The target is a response regulator from Sphingobacterium.

Target sequence: MKNLIIILFGKNEEILHTLQRIITGTSGWQAVIQQDLSTCKKYLSSYPVDILLLSSGLSTLEETEIMDHLSYLDHPIGLIKHYGGGSGLLKNEIYSLFPDLIPSK

Starting nanobody binder, numbered sequentially along the chain: QVQLVESGGGLVQAGDSLRLSCAASGRGFNFDAMGWFRQAPGKERERVASIGWFSGSTDYADSVKGRFTISRDNAKRTLYLQMNTLKPEDTAVYYCAATSYSGKDYWGQGTQVTVSS

Predicted structure:
């Protein structure tokens, strides 16, 4: 069973807290909310992170800068652009990055 | 900063198989996708196959479906193309390519594949 650390980067607090609750409902999955570009970049450079999730409210410049930053890091991090959708879509997006985590039937 | 180096090309006969490799090195190993492209003399470069780097989702040009298989090893940061049942029309320079999350493209120098009849 794999532990996941997911950064939720966006500006809408209600959406971010909803996504965080959905993620942490799965055992071993953690979500870290980030709303500031500079702080988000520092966190990505300093700590292990498996997924960066982009939520609503980011400017085009912020999206471009964080995606450029992510691409040049020296450890693997997946990207999800989650500008809408419910808990089912979120898990599907995560399983698309990590198919081995899909529960066996 | 990111370097892609292809290997495994060569001269083979029709019906033979070849396996191409592409090693990714340098800083910044997080790709949105990687793929293989080819360019025959006097023709435009065409996509052969692509793979989502983390997801493993694949897509193939119609001309190679069923004969070619793209795969990757994330731990070795290596992309593969298994080419079976090669035909003279597969003769080309084969290029490895990667696309970053921000849409920047990286290309290898290419490896020659020549298929004689």
């Amino acid at each position: 069973m794999k532990n996941l650390i997911i950064i939720l980067f966006g500006k809408n607090e209600e959406i971010l807290h909803t996504l965080q609750r959905i993620i942490t409902g799965t055992s071993g999955w953690q979500a870290v909310i980030q709303q500031d570009l500079s702080t988000c970049k520092k966190y990505l450079s300093s700590y292990p992170v498996d997924i960066l999730l982009l939520s609503s409210g980011l400017s085009t410049l912020e999206e471009t800068e964080i995606m450029d930053h992510l691409s040049y890091l020296d450890h693997p991090i997946g990207l999800i652009k989650h500008y809408g959708g419910g808990s089912g879509l979120l898990k599907n997006e995560i399983y698309s990055l990590f198919p081995d985590l899909i529960p066996s039937k | 900063q990111v370097q892609l180096v292809e290997s495994g090309g060569g001269l083979v006969q029709a019906g033979d198989s070849l396996r191409l490799s592409c090693a990714a090195s340098g800083r910044g190993f997080n790709f949105d996708a990687m793929g293989w492209f080819r360019q025959a003399p006097g023709k435009e470069r065409e996509r052969v196959a692509s793979i989502g780097w983390f997801s493993g989702s694949t897509d193939y040009a119609d001309s190679v479906k069923g004969r070619f298989t793209i795969s990757r090893d994330n731990a070795k940061r290596t992309l593969y193309l298994q080419m079976n049942t090669l035909k003279p029309e597969d003769t080309a320079v084969y290029y490895c390519a990667a696309t970053s999350y921000s849409g920047k493209d990286y290309w290898g120098q290419g490896t020659q594949v020549t298929v004689s009849s």

All structures and effects come from computational prediction, and none has been confirmed by experiment.

## Trial 1

Consider p.Asp105Pro in the binder's CDR3. Relative to the starting design, predicted affinity is raised. Neither residue makes steady contact with the target, so contacts do not explain the gain, though proline may stiffen the loop. This variant becomes the parent.

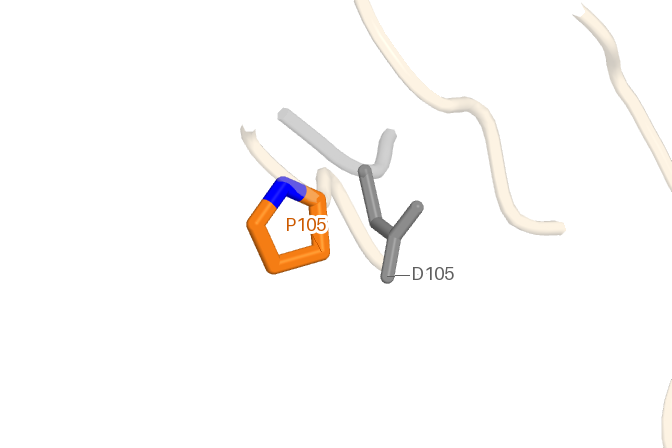
Site of p.Asp105Pro, with no target residue near enough to draw; close-ups show old side chains in gray, new ones in orange and target residues in blue. Each close-up shows one of several predicted models, with close polar atoms joined by dashes; the text counts only contacts that most of the models share.

## Trial 2

The binder bearing p.Tyr101Ala is predicted to fall far short of the parent, which is retained. In CDR3, Tyr101 lies against target Met67, Leu70 and Leu79, and hydrogen-bonds to Ser71 and the Ile77 backbone. Alanine yields no reliable complex, presumably because a methyl group cannot cover this hydrophobic patch.

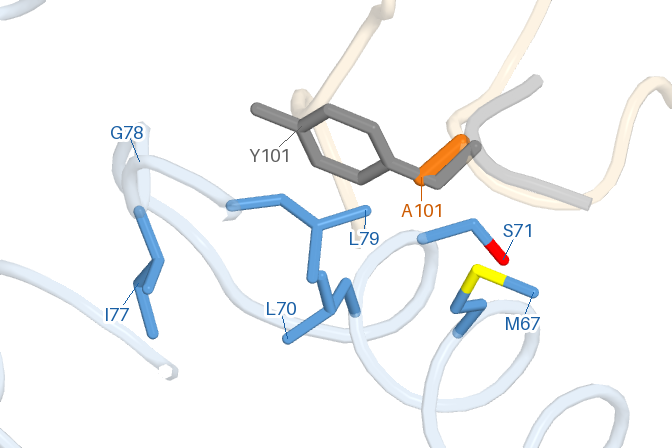
p.Tyr101Ala beside target Met67, Leu70, Ile77 and Leu79.

## Trial 3

By prediction, p.Tyr101Leu leaves the binder holding the target far less tightly, and it is dropped. Leucine is hydrophobic but lacks tyrosine's flat ring and hydroxyl. The model cannot place the binder with confidence, suggesting that hydrophobicity alone is insufficient.

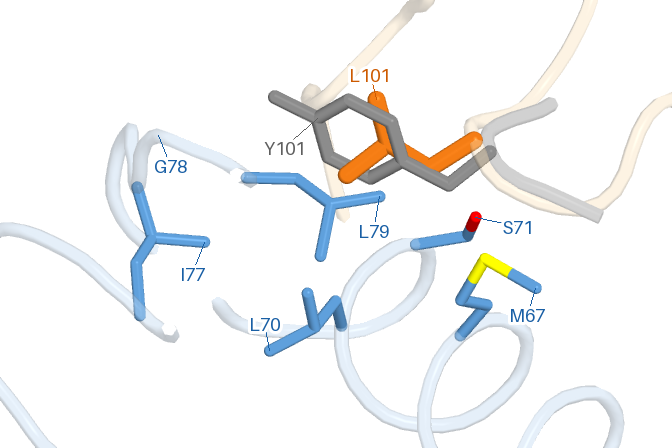
p.Tyr101Leu beside target Met67, Leu70, Ile77 and Leu79.

## Trial 4

If we introduce p.Gly28Thr in CDR1 and p.Thr58Pro in CDR2, we see tighter predicted binding. Gly28 only grazes target residues 71–74, whereas Thr28 rests on Ser71. Binder Asn30 gains a backbone hydrogen bond with target Ser71, while binder Phe29 loses one with target Leu73. Position 58 has no steady contact before or after. Neither mutation can be credited alone, and both enter the parent.

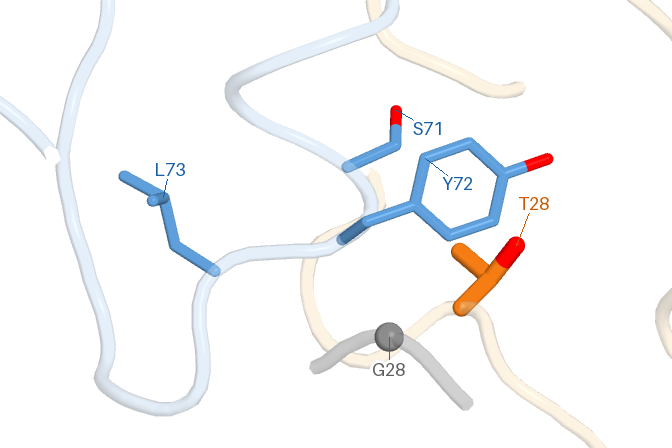
p.Gly28Thr beside target Ser71, Tyr72 and Leu73.

## Trial 5

What p.Tyr101Ile produces is far weaker predicted binding, so the parent stands. No dependable binding mode emerges. Short, branched isoleucine probably cannot span target Met67, Leu70 and Leu79, and its side chain offers the Ile77 backbone no hydrogen bond.

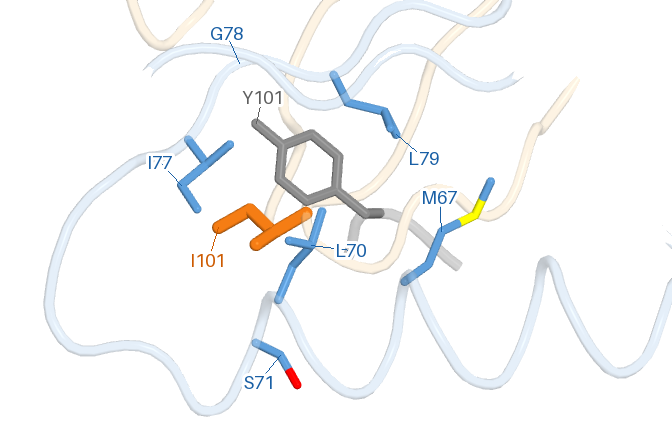
p.Tyr101Ile beside target Met67, Leu70, Ile77 and Leu79.

## Trial 6

The variant with p.Arg27Lys in CDR1 and p.Ser57Gly in CDR2 is expected to bind less strongly and is discarded. Arg27 lies against target Tyr72, which lysine only brushes, perhaps for want of a flat guanidinium group. Position 57 loses a marginal contact with target Ser96, and binder Asn30 loses its backbone bond with target Ser71. Either mutation could be responsible.

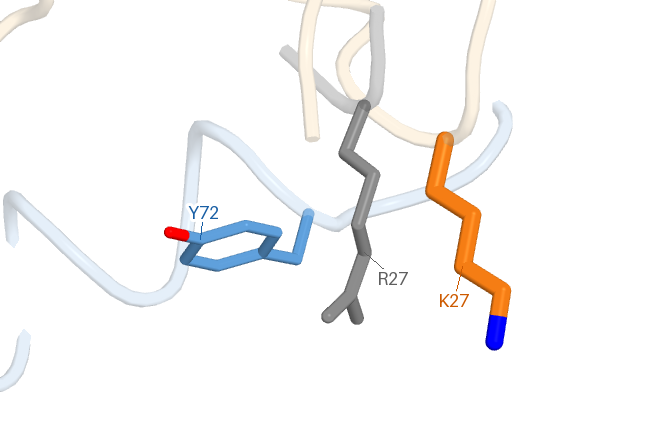
p.Arg27Lys beside target Tyr72.

## Trial 7

Consider p.Asn30Met in CDR1. Predicted affinity is greatly lowered, and the parent is kept. The Asn30 side chain hydrogen-bonds to the backbone of target Leu70, His75 and Ile77, where a helix runs into a loop. Methionine has no amide to do this, which likely explains why its placement is uncertain.

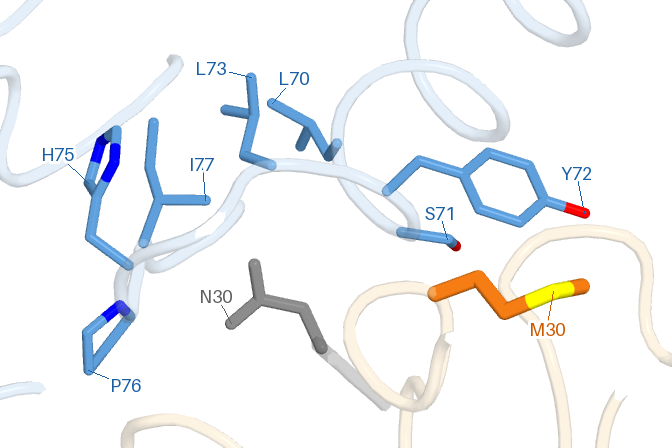
p.Asn30Met, laid onto the parent's pose, beside target Leu70, His75 and Ile77.

## Trial 8

The binder bearing p.Phe29Leu in CDR1 performs about like the parent in prediction and is not adopted. Leucine preserves the backbone bond with target Ser71 and contact with Asp74, but gives up His75 and Pro76. Binder Asn30 trades its bond to target Ile77 for one to Leu73. The ring appears dispensable.

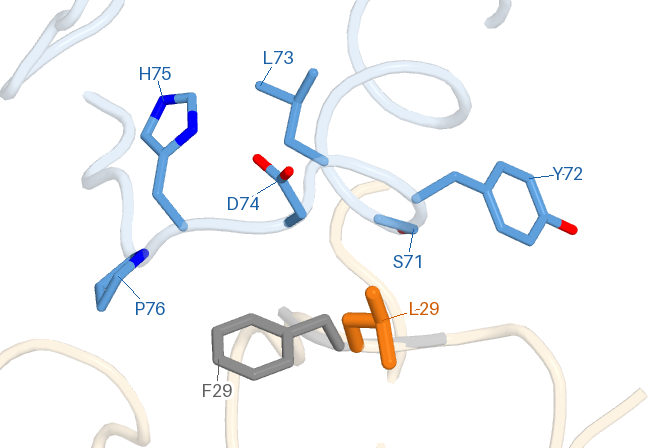
p.Phe29Leu beside target Ser71, Asp74, His75 and Pro76.

## Trial 9

In the model, p.Tyr101Asp leaves binding far looser, and the parent is unchanged. No credible complex forms. Aspartate removes the ring and would put a charge against hydrophobic target Met67, Leu70 and Leu79, a probable further cost.

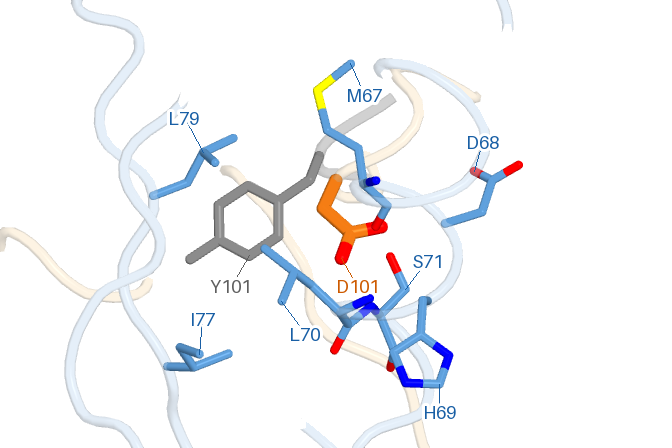
p.Tyr101Asp, laid onto the parent's pose, beside target Met67, Asp68, Leu70 and Leu79.

## Trial 10

If we introduce p.Phe29His and p.Asn30Phe, predicted binding loosens greatly, and the pair is dropped. Without a reliable pose, the new contacts are unknown. Losing Asn30's hydrogen bonds to the target backbone could suffice, as trial 7 suggests, so histidine's effect remains open.

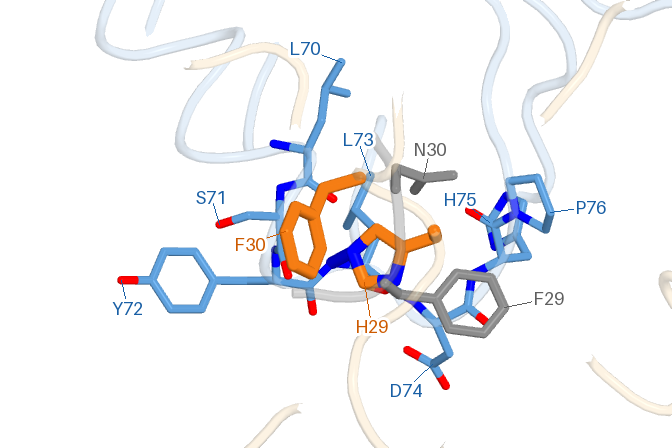
p.Phe29His and p.Asn30Phe beside target Leu70, Ser71, His75 and Pro76.

## Trial 11

Together, p.Tyr101Phe and p.Ser102Arg in CDR3 produce far weaker predicted binding, and neither is kept. Phe101 still meets target Leu70 and Leu79 but loses Met67 and the Ile77 hydrogen bond. Arg102 replaces serine's hydrogen bond to target Asp68 with a salt bridge and reaches Thr64 and Met67. Binder Phe29 and Asn30 also shift contacts. The salt bridge evidently does not rescue the pair.

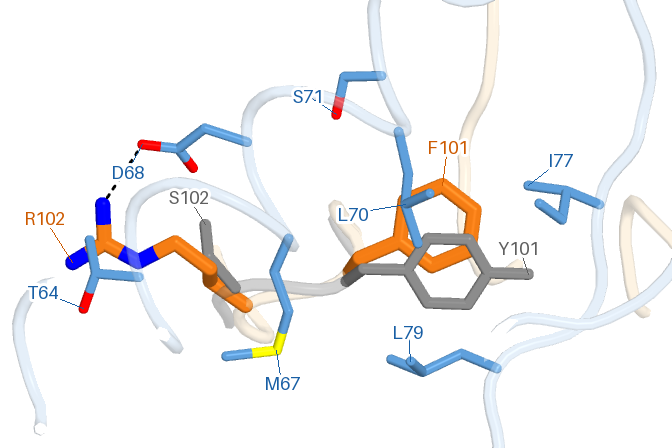
p.Tyr101Phe and p.Ser102Arg beside target Met67, Asp68, Leu70 and Leu79.

## Trial 12

The p.Thr28Met variant is predicted to bind far more strongly and becomes the parent. Threonine contacts only target Ser71, while methionine also reaches Tyr72. Its long, flexible, nonpolar side chain plausibly suits the aromatic ring at this helix end. Binder Ser102 also gains contact with target Met67.

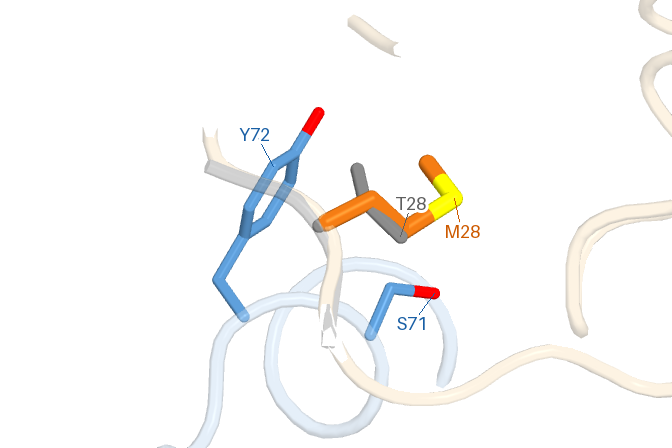
p.Thr28Met beside target Ser71 and Tyr72.

## Trial 13

Consider p.Phe54Trp in CDR2. Predicted affinity is sharply lowered, so Phe54 stays. Phenylalanine sits against target Pro76, Ile77, Gly78, Leu97 and Phe98. Tryptophan adds a hydrogen bond to the Ile77 backbone but loses Leu97, and binder Phe29 parts from target His75 and Pro76. The larger ring may fit poorly and unsettle neighboring contacts.

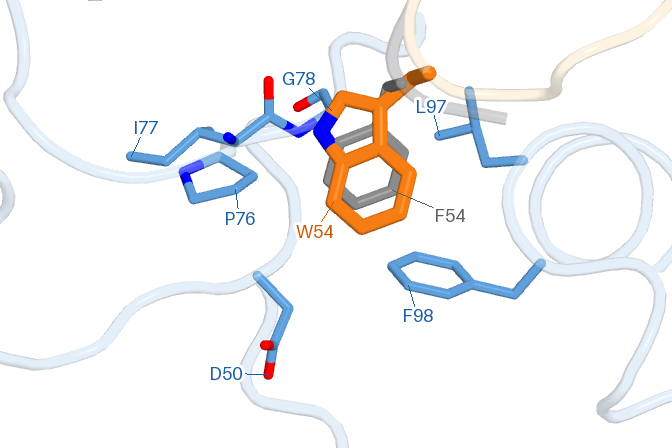
p.Phe54Trp beside target Pro76, Ile77, Leu97 and Phe98.

## Trial 14

The binder bearing p.Met28Gly and p.Phe29Tyr is predicted to underperform the parent by a wide margin and is set aside. Gly28 merely skims target Ser71 and Tyr72. Tyr29 keeps phenylalanine's contacts and adds a backbone bond with target Leu73, while binder Lys104 gains a salt bridge with target Asp68. Losing methionine's packing is the likelier cause, though it is not isolated.

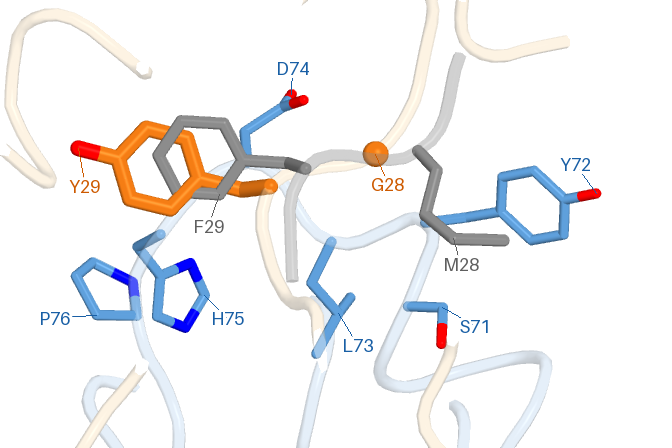
p.Met28Gly and p.Phe29Tyr beside target Ser71, Tyr72, Leu73 and Asp74.

## Trial 15

By prediction, p.Phe29Thr leaves binding about as tight, and the parent is retained. Threonine gives up packing against target Asp74, His75 and Pro76, but keeps the backbone bond with Ser71 and adds side-chain hydrogen bonds to the Ser71 and Leu73 backbone. Polar contacts may compensate for the ring.

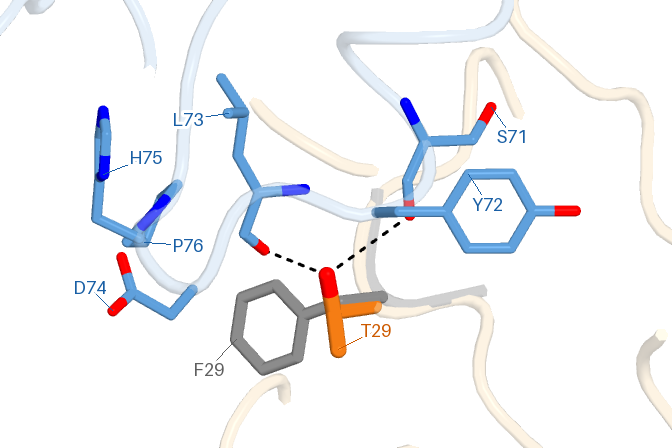
p.Phe29Thr beside target Ser71, Leu73, Asp74 and Pro76.

## Trial 16

If we introduce p.Tyr101Phe alone, we see looser predicted binding, so tyrosine stays. The ring still covers target Met67, Leu70 and Leu79, but the hydroxyl's bond to the Ile77 backbone is gone, and binder Ser102 loses target Met67 and Asp68. The penalty is milder than for the nonaromatic replacements, suggesting that the ring anchors the binder and the hydroxyl refines the fit.

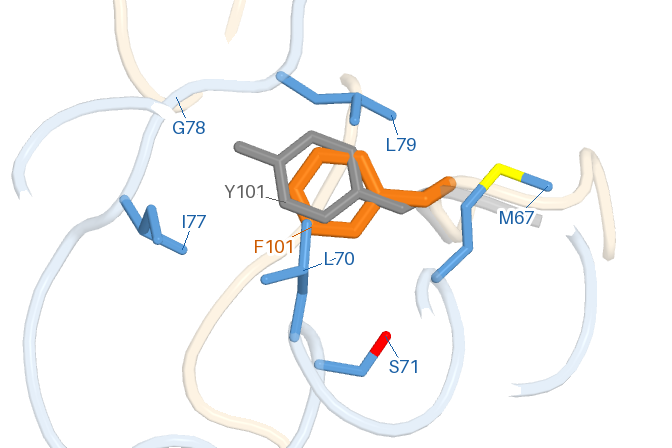
p.Tyr101Phe beside target Met67, Leu70, Ile77 and Leu79.

## Trial 17

What p.Phe54Tyr with p.Tyr101Ile produces is far weaker predicted binding, and both are discarded. The mutations alter both hydrophobic anchors, and the binder cannot be placed reliably. Isoleucine alone had this effect in trial 5, so little can be inferred about Tyr54.

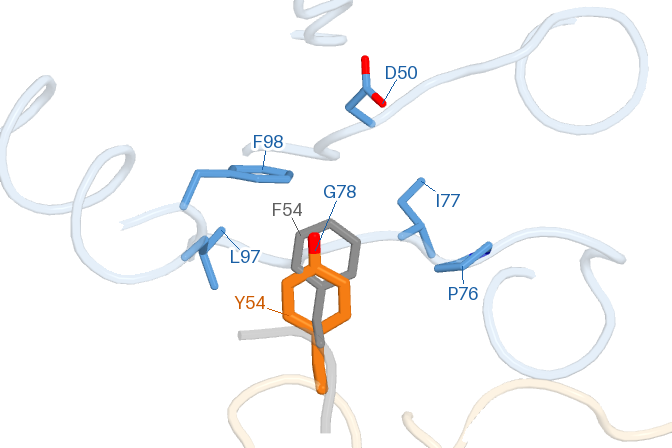
p.Phe54Tyr beside target Pro76, Ile77, Leu97 and Phe98.

## Trial 18

The p.Gly52Phe variant is expected to bind about as strongly as the parent and is not carried forward. Neither residue at this CDR2 position steadily touches the target. Binder Ser102 loses contact with target Met67, apparently at little cost.

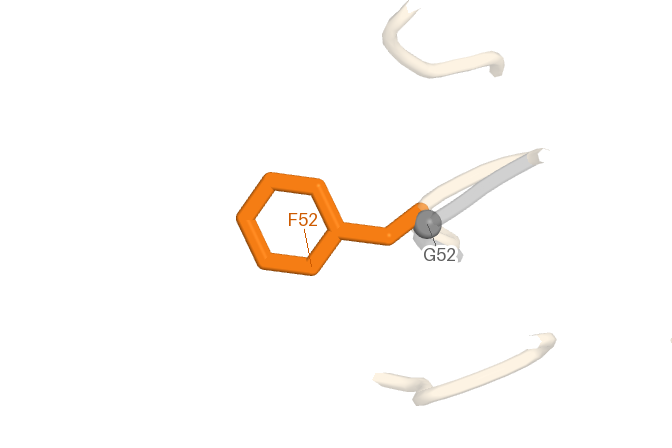
Site of p.Gly52Phe, with no target residue near enough to draw.

## Trial 19

Consider p.Phe54Gly. Predicted affinity is lowered, and the parent is kept. Glycine gives up the ring's packing and only grazes target Ser96, Leu97 and Pro99, while binder Ser55 loses target Leu97. Binder Trp53 now meets target Pro76 and Ile77, which may explain why removing the ring costs less than enlarging it to tryptophan.

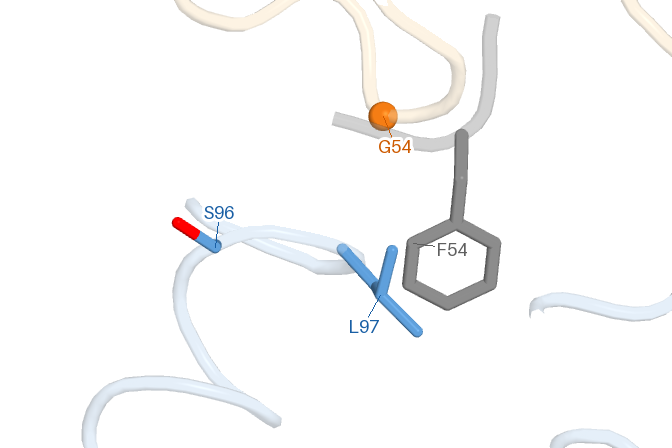
p.Phe54Gly, with the parent laid onto the new pose, beside target Ser96 and Leu97.

## Final design

The best design, from trial 12, differs from the start by p.Gly28Met, p.Thr58Pro and p.Asp105Pro. It is predicted to bind far more strongly, with a confidently modelled interface.

Final sequence: QVQLVESGGGLVQAGDSLRLSCAASGRMFNFDAMGWFRQAPGKERERVASIGWFSGSPDYADSVKGRFTISRDNAKRTLYLQMNTLKPEDTAVYYCAATSYSGKPYWGQGTQVTVSS

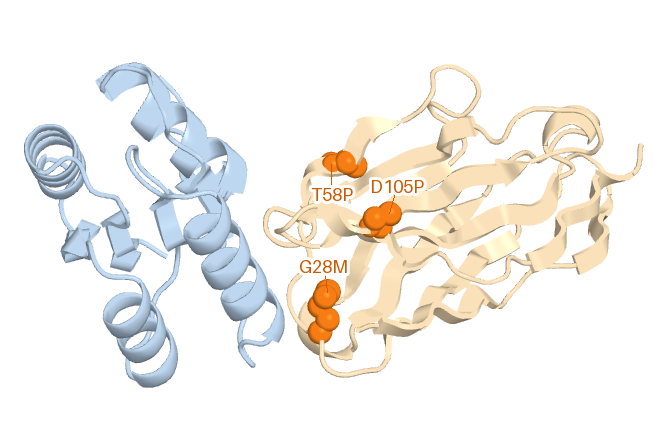
The final complex, with the target in pale blue, the binder in pale orange and side chains that differ from the start as orange spheres.

The predictions favor three binder anchors. Tyr101 supplies a ring for target Met67, Leu70 and Leu79 and a hydroxyl for the Ile77 backbone. Asn30 offers a small amide to the backbone of the target's helix end and following loop. Phe54 provides a medium-sized ring for the patch around target Pro76 and Leu97.

They also favor a long nonpolar side chain, methionine, at binder position 28 against target Ser71 and Tyr72, and proline at 105 without direct contact. Support for binder Arg27, Pro58 and Ser102 comes only from paired mutations. Position 29 accepts leucine or threonine, both of which preserve its backbone bond with target Ser71.

The predictions disfavor nonaromatic residues at binder position 101, hydrophobic replacements for Asn30, and either tryptophan or glycine at 54. An added salt bridge or hydrogen bond does not appear to make up for disturbing these anchors.